The target was an acetyltransferase from Sporomusaceae.

Target sequence: MRKLLILGAGGHAKVLLEAAEQMGLWSDFAFLDDVASGNVHGYPIVGSLKDAAALTARFHEAIVGIGNNQTRMFWHDFLLENQYNIPSVIHPSSVISPSALLGKGCAVFAQAVVNADAFIGDSVILNTACSVDHDCVIEAAVHIAPGARLAGGVCAAKEAWVGLNSCVNVGLKIGRQAVVGAGAVVIKNVEEKTTVVGVPAHPIKP

Starting minibinder sequence: GDYDERLDAFKINWRRANRIRNPEYKRRARQIAVDFMYKIDRVDRDDDLSEREERRRRRRLTRDFEREMDRVIREAERQ

A model of the two together, with the target as the first chain:
Amino acid sequence: MRKLLILGAGGHAKVLLEAAEQMGLWSDFAFLDDVASGNVHGYPIVGSLKDAAALTARFHEAIVGIGNNQTRMFWHDFLLENQYNIPSVIHPSSVISPSALLGKGCAVFAQAVVNADAFIGDSVILNTACSVDHDCVIEAAVHIAPGARLAGGVCAAKEAWVGLNSCVNVGLKIGRQAVVGAGAVVIKNVEEKTTVVGVPAHPIKP
Amino acid sequence: GDYDERLDAFKINWRRANRIRNPEYKRRARQIAVDFMYKIDRVDRDDDLSEREERRRRRRLTRDFEREMDRVIREAERQ
Repeated sequence: MRKLLILGAGGHAKVLLEAAEQMGLWSDFAFLDDVASGNVHGYPIVGSLKDAAALTARFHEAIVGIGNNQTRMFWHDFLLENQYNIPSVIHPSSVISPSALLGKGCAVFAQAVVNADAFIGDSVILNTACSVDHDCVIEAAVHIAPGARLAGGVCAAKEAWVGLNSCVNVGLKIGRQAVVGAGAVVIKNVEEKTTVVGVPAHPIKP
Repeated sequence: GDYDERLDAFKINWRRANRIRNPEYKRRARQIAVDFMYKIDRVDRDDDLSEREERRRRRRLTRDFEREMDRVIREAERQ
């Protein structure tokens, strides 16, 4: 009987739970959260995030269900250090090429598409209806938001955020912790730790 | 920055690996690239390393990765 521990109890965690339920691989779920108490859709919140260190005997599998990229990466590494198996949660309606590589602890939501020879690192969120085309390289803890479109050969560096319904042209690089704003059309490389918005996308001041 | 350099090295060599025709060499080359990313991630997580030490280790890992990839590709071309 497989049980899945989900770190986080917010909106992302709810979507993650429902995707995991549809996979049909786990018989039970529990949540950890530093603020929320009670239940998430009938499953208990059994402690704070740090309590994961003491729960490996009860839950052999855990995944981070937190939307913030840096926080998600931190807790993903915490799970690795505490020797959890960290499965990816893959909505059955998504399409993942057999030649693509998918890391640990990813969330691949409904209607997401991953094409030929793409590399998807650990703890990546491929959100609802996004597409990652052939030969893309998506590093750890990147978030590809709903409806975002990455053309072939695009690279998204660690902890980048590619915003809702944005698009990124062929072969471009999105730097570490960069943010592509919702609806942006990216036609040039985006430098690390910058935010770009608009059509065509351009940097904005913080 | 040095993140861009390692990502460039990975991107170039991931594509090189995927072009290998022989399935066994393709699998080996892809694994070399995966191992490189894990090694980089481990350096990034190491709280005991100074910023200078991290940069030096990342550069060394990148050079080793490129050399190992070149070797596997040359070996694959002989098949």

All structures and effects on binding described here were estimates from structure prediction, not experimental measurements.

## Step 1: N18K

N18, in the binder's first helix, rested against the target's D117. For binding, N18K was predicted to be detrimental. The lysine formed salt bridges with the target's D117 and D135, but the binder's K11 lost its hydrogen bond to the target's G153 backbone, which may have outweighed them.

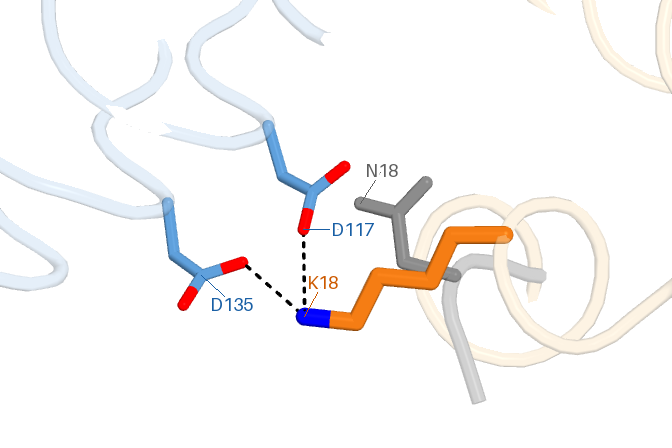
N18K beside the target's D117 and D135, with the old side chain gray, the new one orange and target residues blue. Dashes in these pictures mark polar contacts in a single prediction; only those that persist from model to model count as bonds in the text.

## Step 2: L7R/R45F

L7, in helix 1, packed against the target's E139, C155 and A157, while R45, in helix 2, formed a salt bridge with the target's D77. With L7R/R45F, binding would probably have been severely compromised. No reliable bound arrangement emerged. Either charging a packing position or removing the salt bridge could have been responsible.

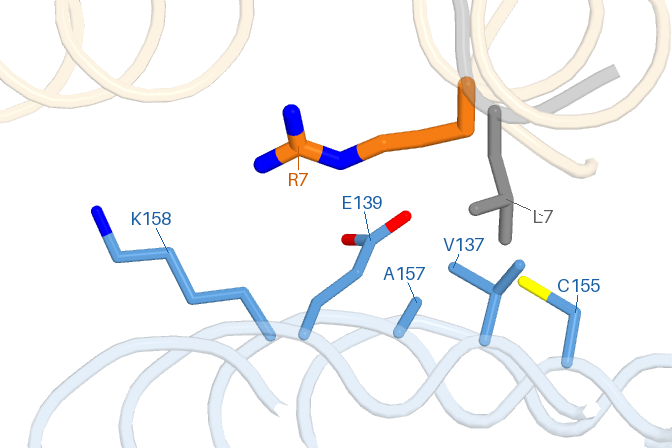
L7R with the target's V137, E139, C155, A157 and K158.

## Step 3: F10D

F10, in helix 1, lay against the target's F119 and V137. Comparing F10D with the starting design, the predicted advantage went overwhelmingly to the start. The variant could not be placed with confidence, probably because a small, charged side chain suited this hydrophobic patch poorly.

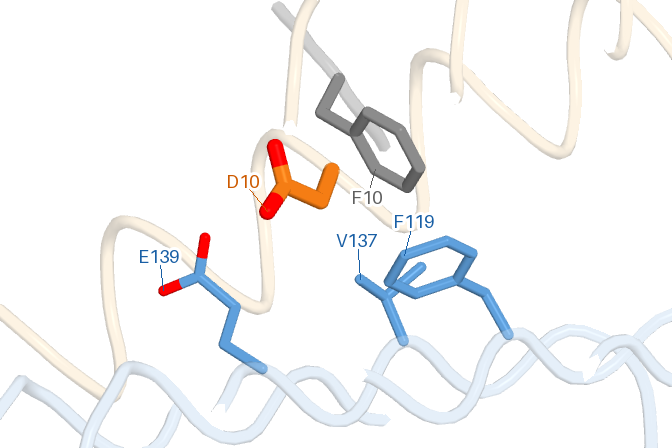
F10D, overlaid on the earlier design's pose, with the target's F119, V137 and E139.

## Step 4: L7Y

L7Y alone replaced the leucine that touched the target's E139, C155 and A157. Relative to the start, predicted affinity was greatly lowered. The binder's placement was uncertain, and the site may have been too confined for an aromatic ring.

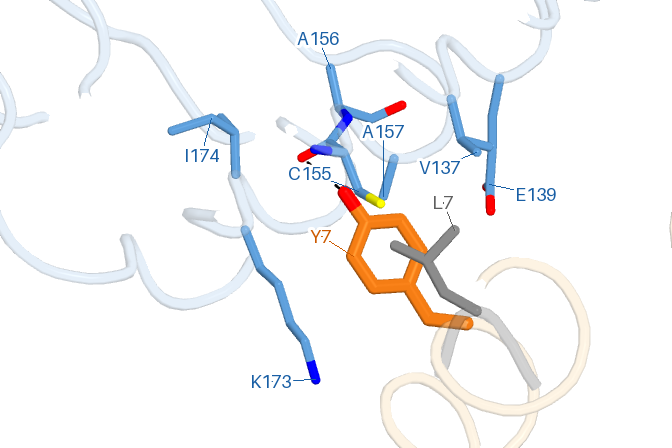
L7Y with target residues including V137, E139, C155, A157 and K173.

## Step 5: D41Q

D41, in helix 2, formed a salt bridge with the target's K158. D41Q was predicted to benefit binding and was carried forward. The glutamine packed against the target's M73 and hydrogen-bonded to its D77. A longer, neutral side chain probably suited this acidic neighbor better, and the binder's D44 still paired with K158.

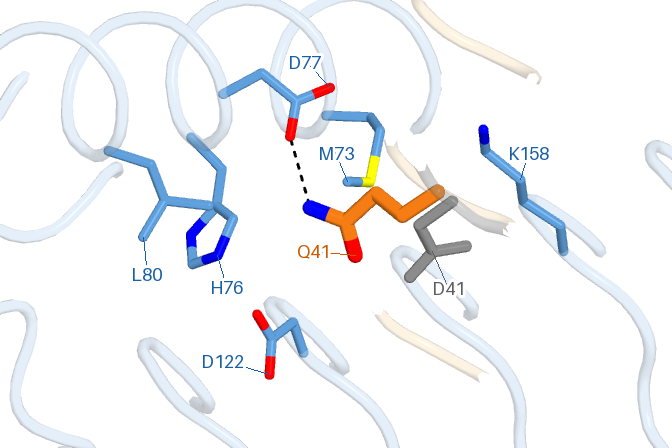
D41Q with target residues including M73, D77 and K158.

## Step 6: R6Q/K11T

In helix 1, R6 formed a salt bridge with the target's E139, while K11 touched the target's V137 and C155 and hydrogen-bonded to its G153 backbone. With R6Q/K11T, binding would probably have improved, and both mutations were retained. Q6 made no lasting contact, T11 kept the packing, and the binder's R15 took over the bond to G153. Shortening residue 11 may have made room for that arginine.

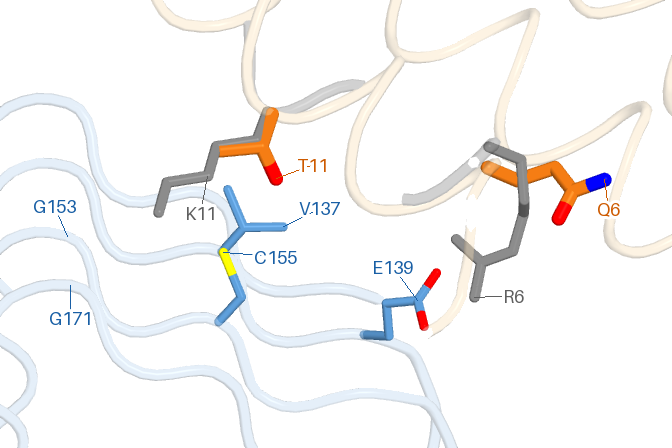
R6Q/K11T with the target's V137, E139, G153, C155 and G171.

## Step 7: Q6R

Q6R restored arginine where glutamine had no stable target contact. Against the best design so far, predicted binding was roughly a tie, and Q6 stayed. The salt bridge with the target's E139 returned but apparently added little, pointing to K11T as the source of the previous gain.

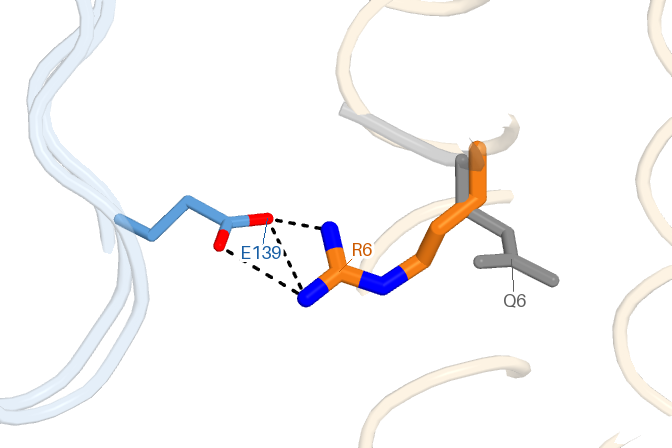
Q6R beside the target's E139.

## Step 8: R16A/R52E

Neither R16, in the binder's first helix, nor R52, in its third, consistently touched the target. R16A/R52E raised predicted affinity, and the pair was carried forward. The new residues made no steady contact either, although the binder's Y38 now packed against the target's K104. The contacts did not explain how either mutation helped.

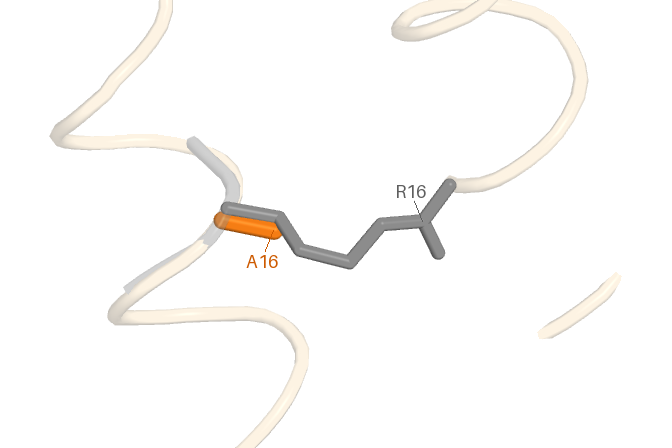
R16A, with no target residue near enough to be drawn.

## Step 9: G1S/R15Q

G1, at the binder's N-terminus, had no lasting contact, while R15, in helix 1, hydrogen-bonded to the target's backbone at D135 and G153. G1S/R15Q was predicted to be highly detrimental. S1 remained uninvolved, and Q15 only grazed D135. Loss of the backbone bonds was the likelier cause, although this pair could not establish it.

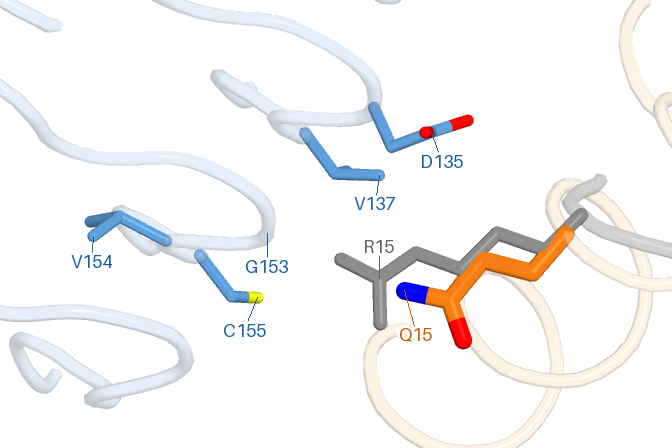
R15Q with the target's D135, V137, G153, V154 and C155.

## Step 10: L7F

In the best design so far, L7 packed against the target's E139. With L7F, binding would probably have been compromised. The ring also reached the target's V137, C155, A156, A157 and K173, but as with tyrosine, the extra bulk may have meant crowding.

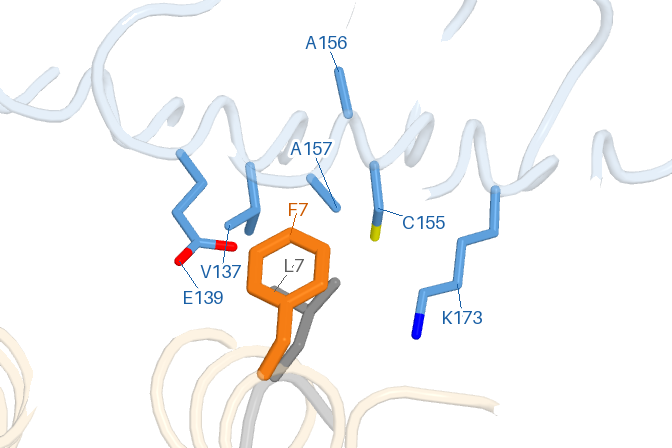
L7F with the target's V137, E139, C155, A156, A157 and K173.

## Step 11: Q6R/R15Q

Q6R/R15Q changed the uninvolved Q6 and the arginine bonded to the target's D135 and G153. The predicted advantage lay heavily with the best design so far. R6 paired with the target's E139, but Q15 lost the backbone bonds. New salt bridges from the binder's K26 and R30 to the target's D117 apparently could not compensate.

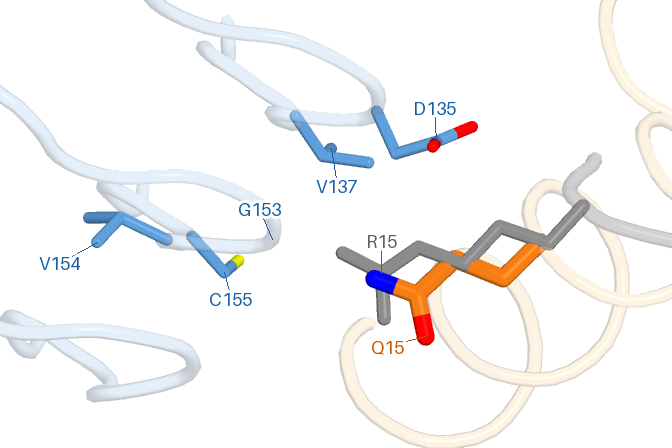
R15Q with the target's D135, V137, G153, V154 and C155.

## Step 12: L7F/R15Q

L7F/R15Q altered both the leucine against the target's E139 and the arginine bonded to its D135 and G153. Predicted affinity was lowered. F7 spread onto the target's C155, A156 and A157, while Q15 bonded to the D135 backbone but not to G153. That surviving bond may explain why the loss was milder than in steps 9 and 11.

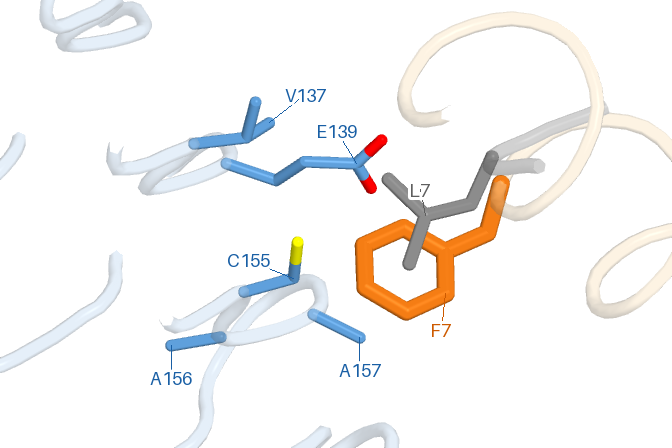
L7F with the target's V137, E139, C155, A156 and A157.

## Step 13: D8P

D8, in helix 1, formed a salt bridge with the target's K173. For binding, D8P was predicted to be strongly detrimental. Proline scarcely reached the target's E139 and K173, and the binder's Y3 lost contact with the target's R176. Besides removing the charge, proline probably distorted the helix, since it lacks a backbone amide hydrogen.

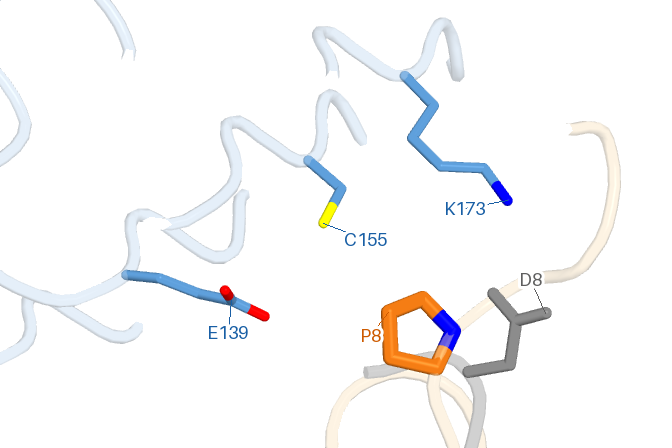
D8P with the target's E139, C155 and K173.

## Step 14: L7F/M37D

L7 and the helix 2 residue M37 both packed against the target's E139. With L7F/M37D, binding would probably have been badly compromised. F7 again made broader contact, while D37 placed a negative charge beside E139. Repulsion plausibly accounted for the larger loss than with L7F alone.

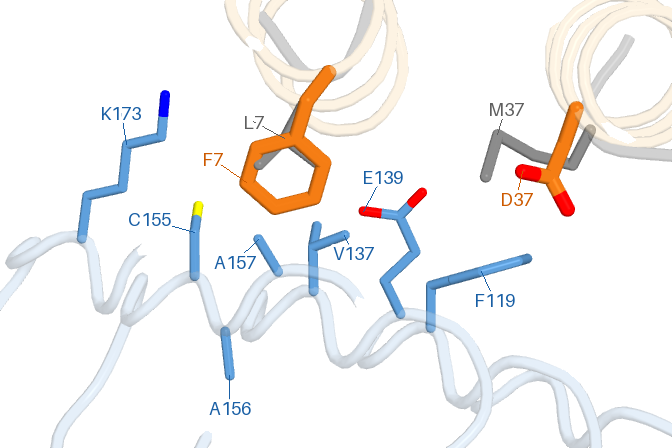
L7F/M37D with target residues including F119, V137, E139 and C155.

## Step 15: T11V

T11 sat against the target's V137 and C155. T11V and the best design so far were about level in predicted binding, so threonine stayed. Valine kept the same contacts, suggesting that a compact, branched shape mattered more than the hydroxyl.

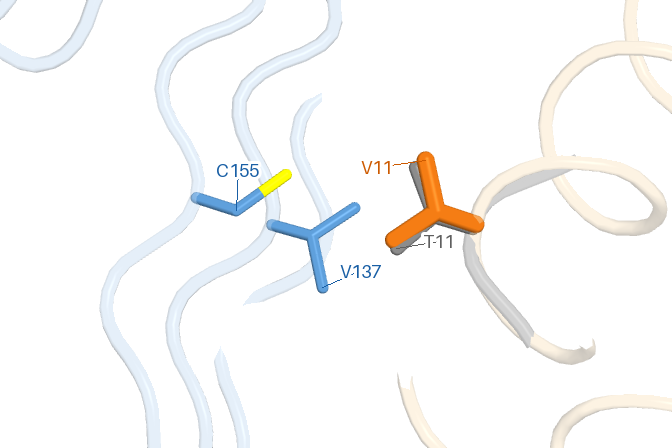
T11V with the target's V137 and C155.

## Step 16: R15Q

R15Q alone replaced the arginine bonded to the target's backbone at D135 and G153. Predicted affinity fell sharply. Q15 only brushed those residues, and this mutation was enough to reproduce the large losses of steps 9 and 11. Glutamine probably lacked the reach to bridge both sites.

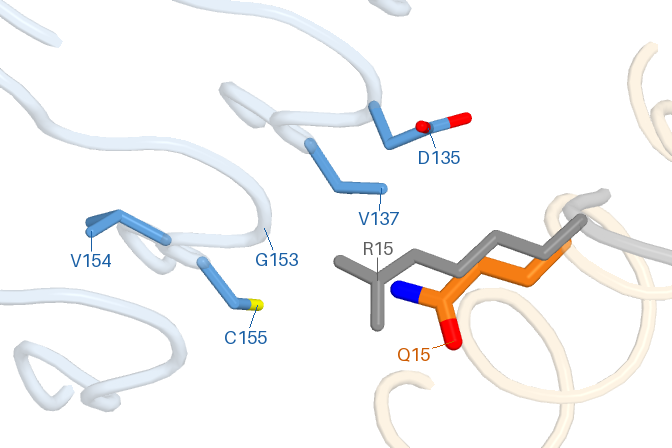
R15Q with the target's D135, V137, G153, V154 and C155.

## Step 17: Q6R/L7F

Q6 had no steady contact, and neighboring L7 touched the target's E139. Q6R/L7F was predicted to be detrimental. R6 regained its salt bridge with E139, and F7 extended to the target's C155, A157 and K173, while the binder's T11 lost contact with the target's V137. The salt bridge apparently did not offset the ring's bulk.

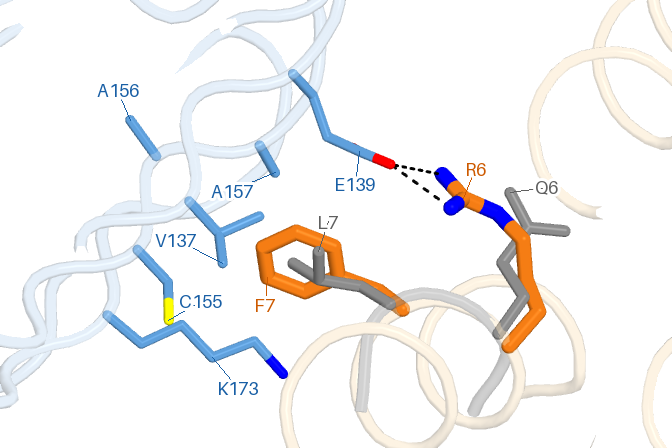
Q6R/L7F with target residues including V137, E139, C155, A157 and K173.

## The best design and the target's preferences

The best design overall came from step 8 and carried R6Q/K11T/R16A/D41Q/R52E. It was predicted to bind far better than the start, with a confidently modelled interface.

Final sequence: GDYDEQLDAFTINWRAANRIRNPEYKRRARQIAVDFMYKIQRVDRDDDLSEEEERRRRRRLTRDFEREMDRVIREAERQ

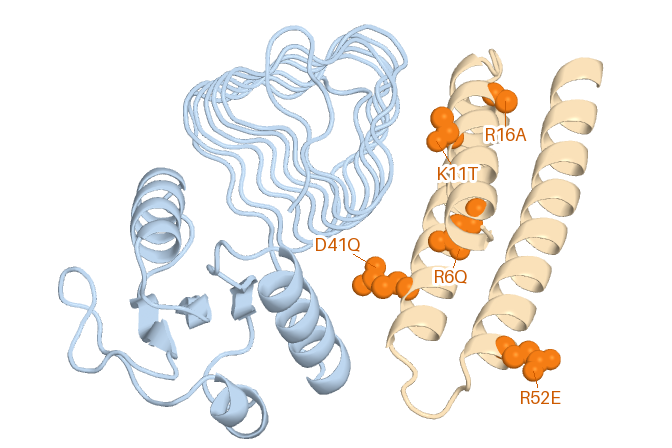
The final complex, with the target pale blue, the binder pale orange and side chains that differ from the start as orange spheres.

On the binder's first helix, the predictions favored hydrophobic F10 against the target's F119 and V137, leucine at position 7 beside its E139, and compact threonine or valine at 11 against its V137 and C155. They also favored arginine at 15 to reach the target's backbone at D135 and G153, and retaining D8 opposite its K173. Position 6 accepted glutamine or arginine.

On the second helix, they favored neutral glutamine at 41 against the target's M73 and D77, and uncharged M37 beside its E139. The binder's W14 and V34 covered the target's L101, and its D44 and R45 paired with the target's K158 and D77 respectively, but none of these was tested alone.

The predictions argued against aromatic rings at binder position 7, proline at 8, aspartate at 10 and probably 37, glutamine at 15 and lysine at 18. Extra contacts or salt bridges alone did not reliably improve predicted binding, whereas well-fitted packing and hydrogen bonds to the target's backbone appeared worth preserving.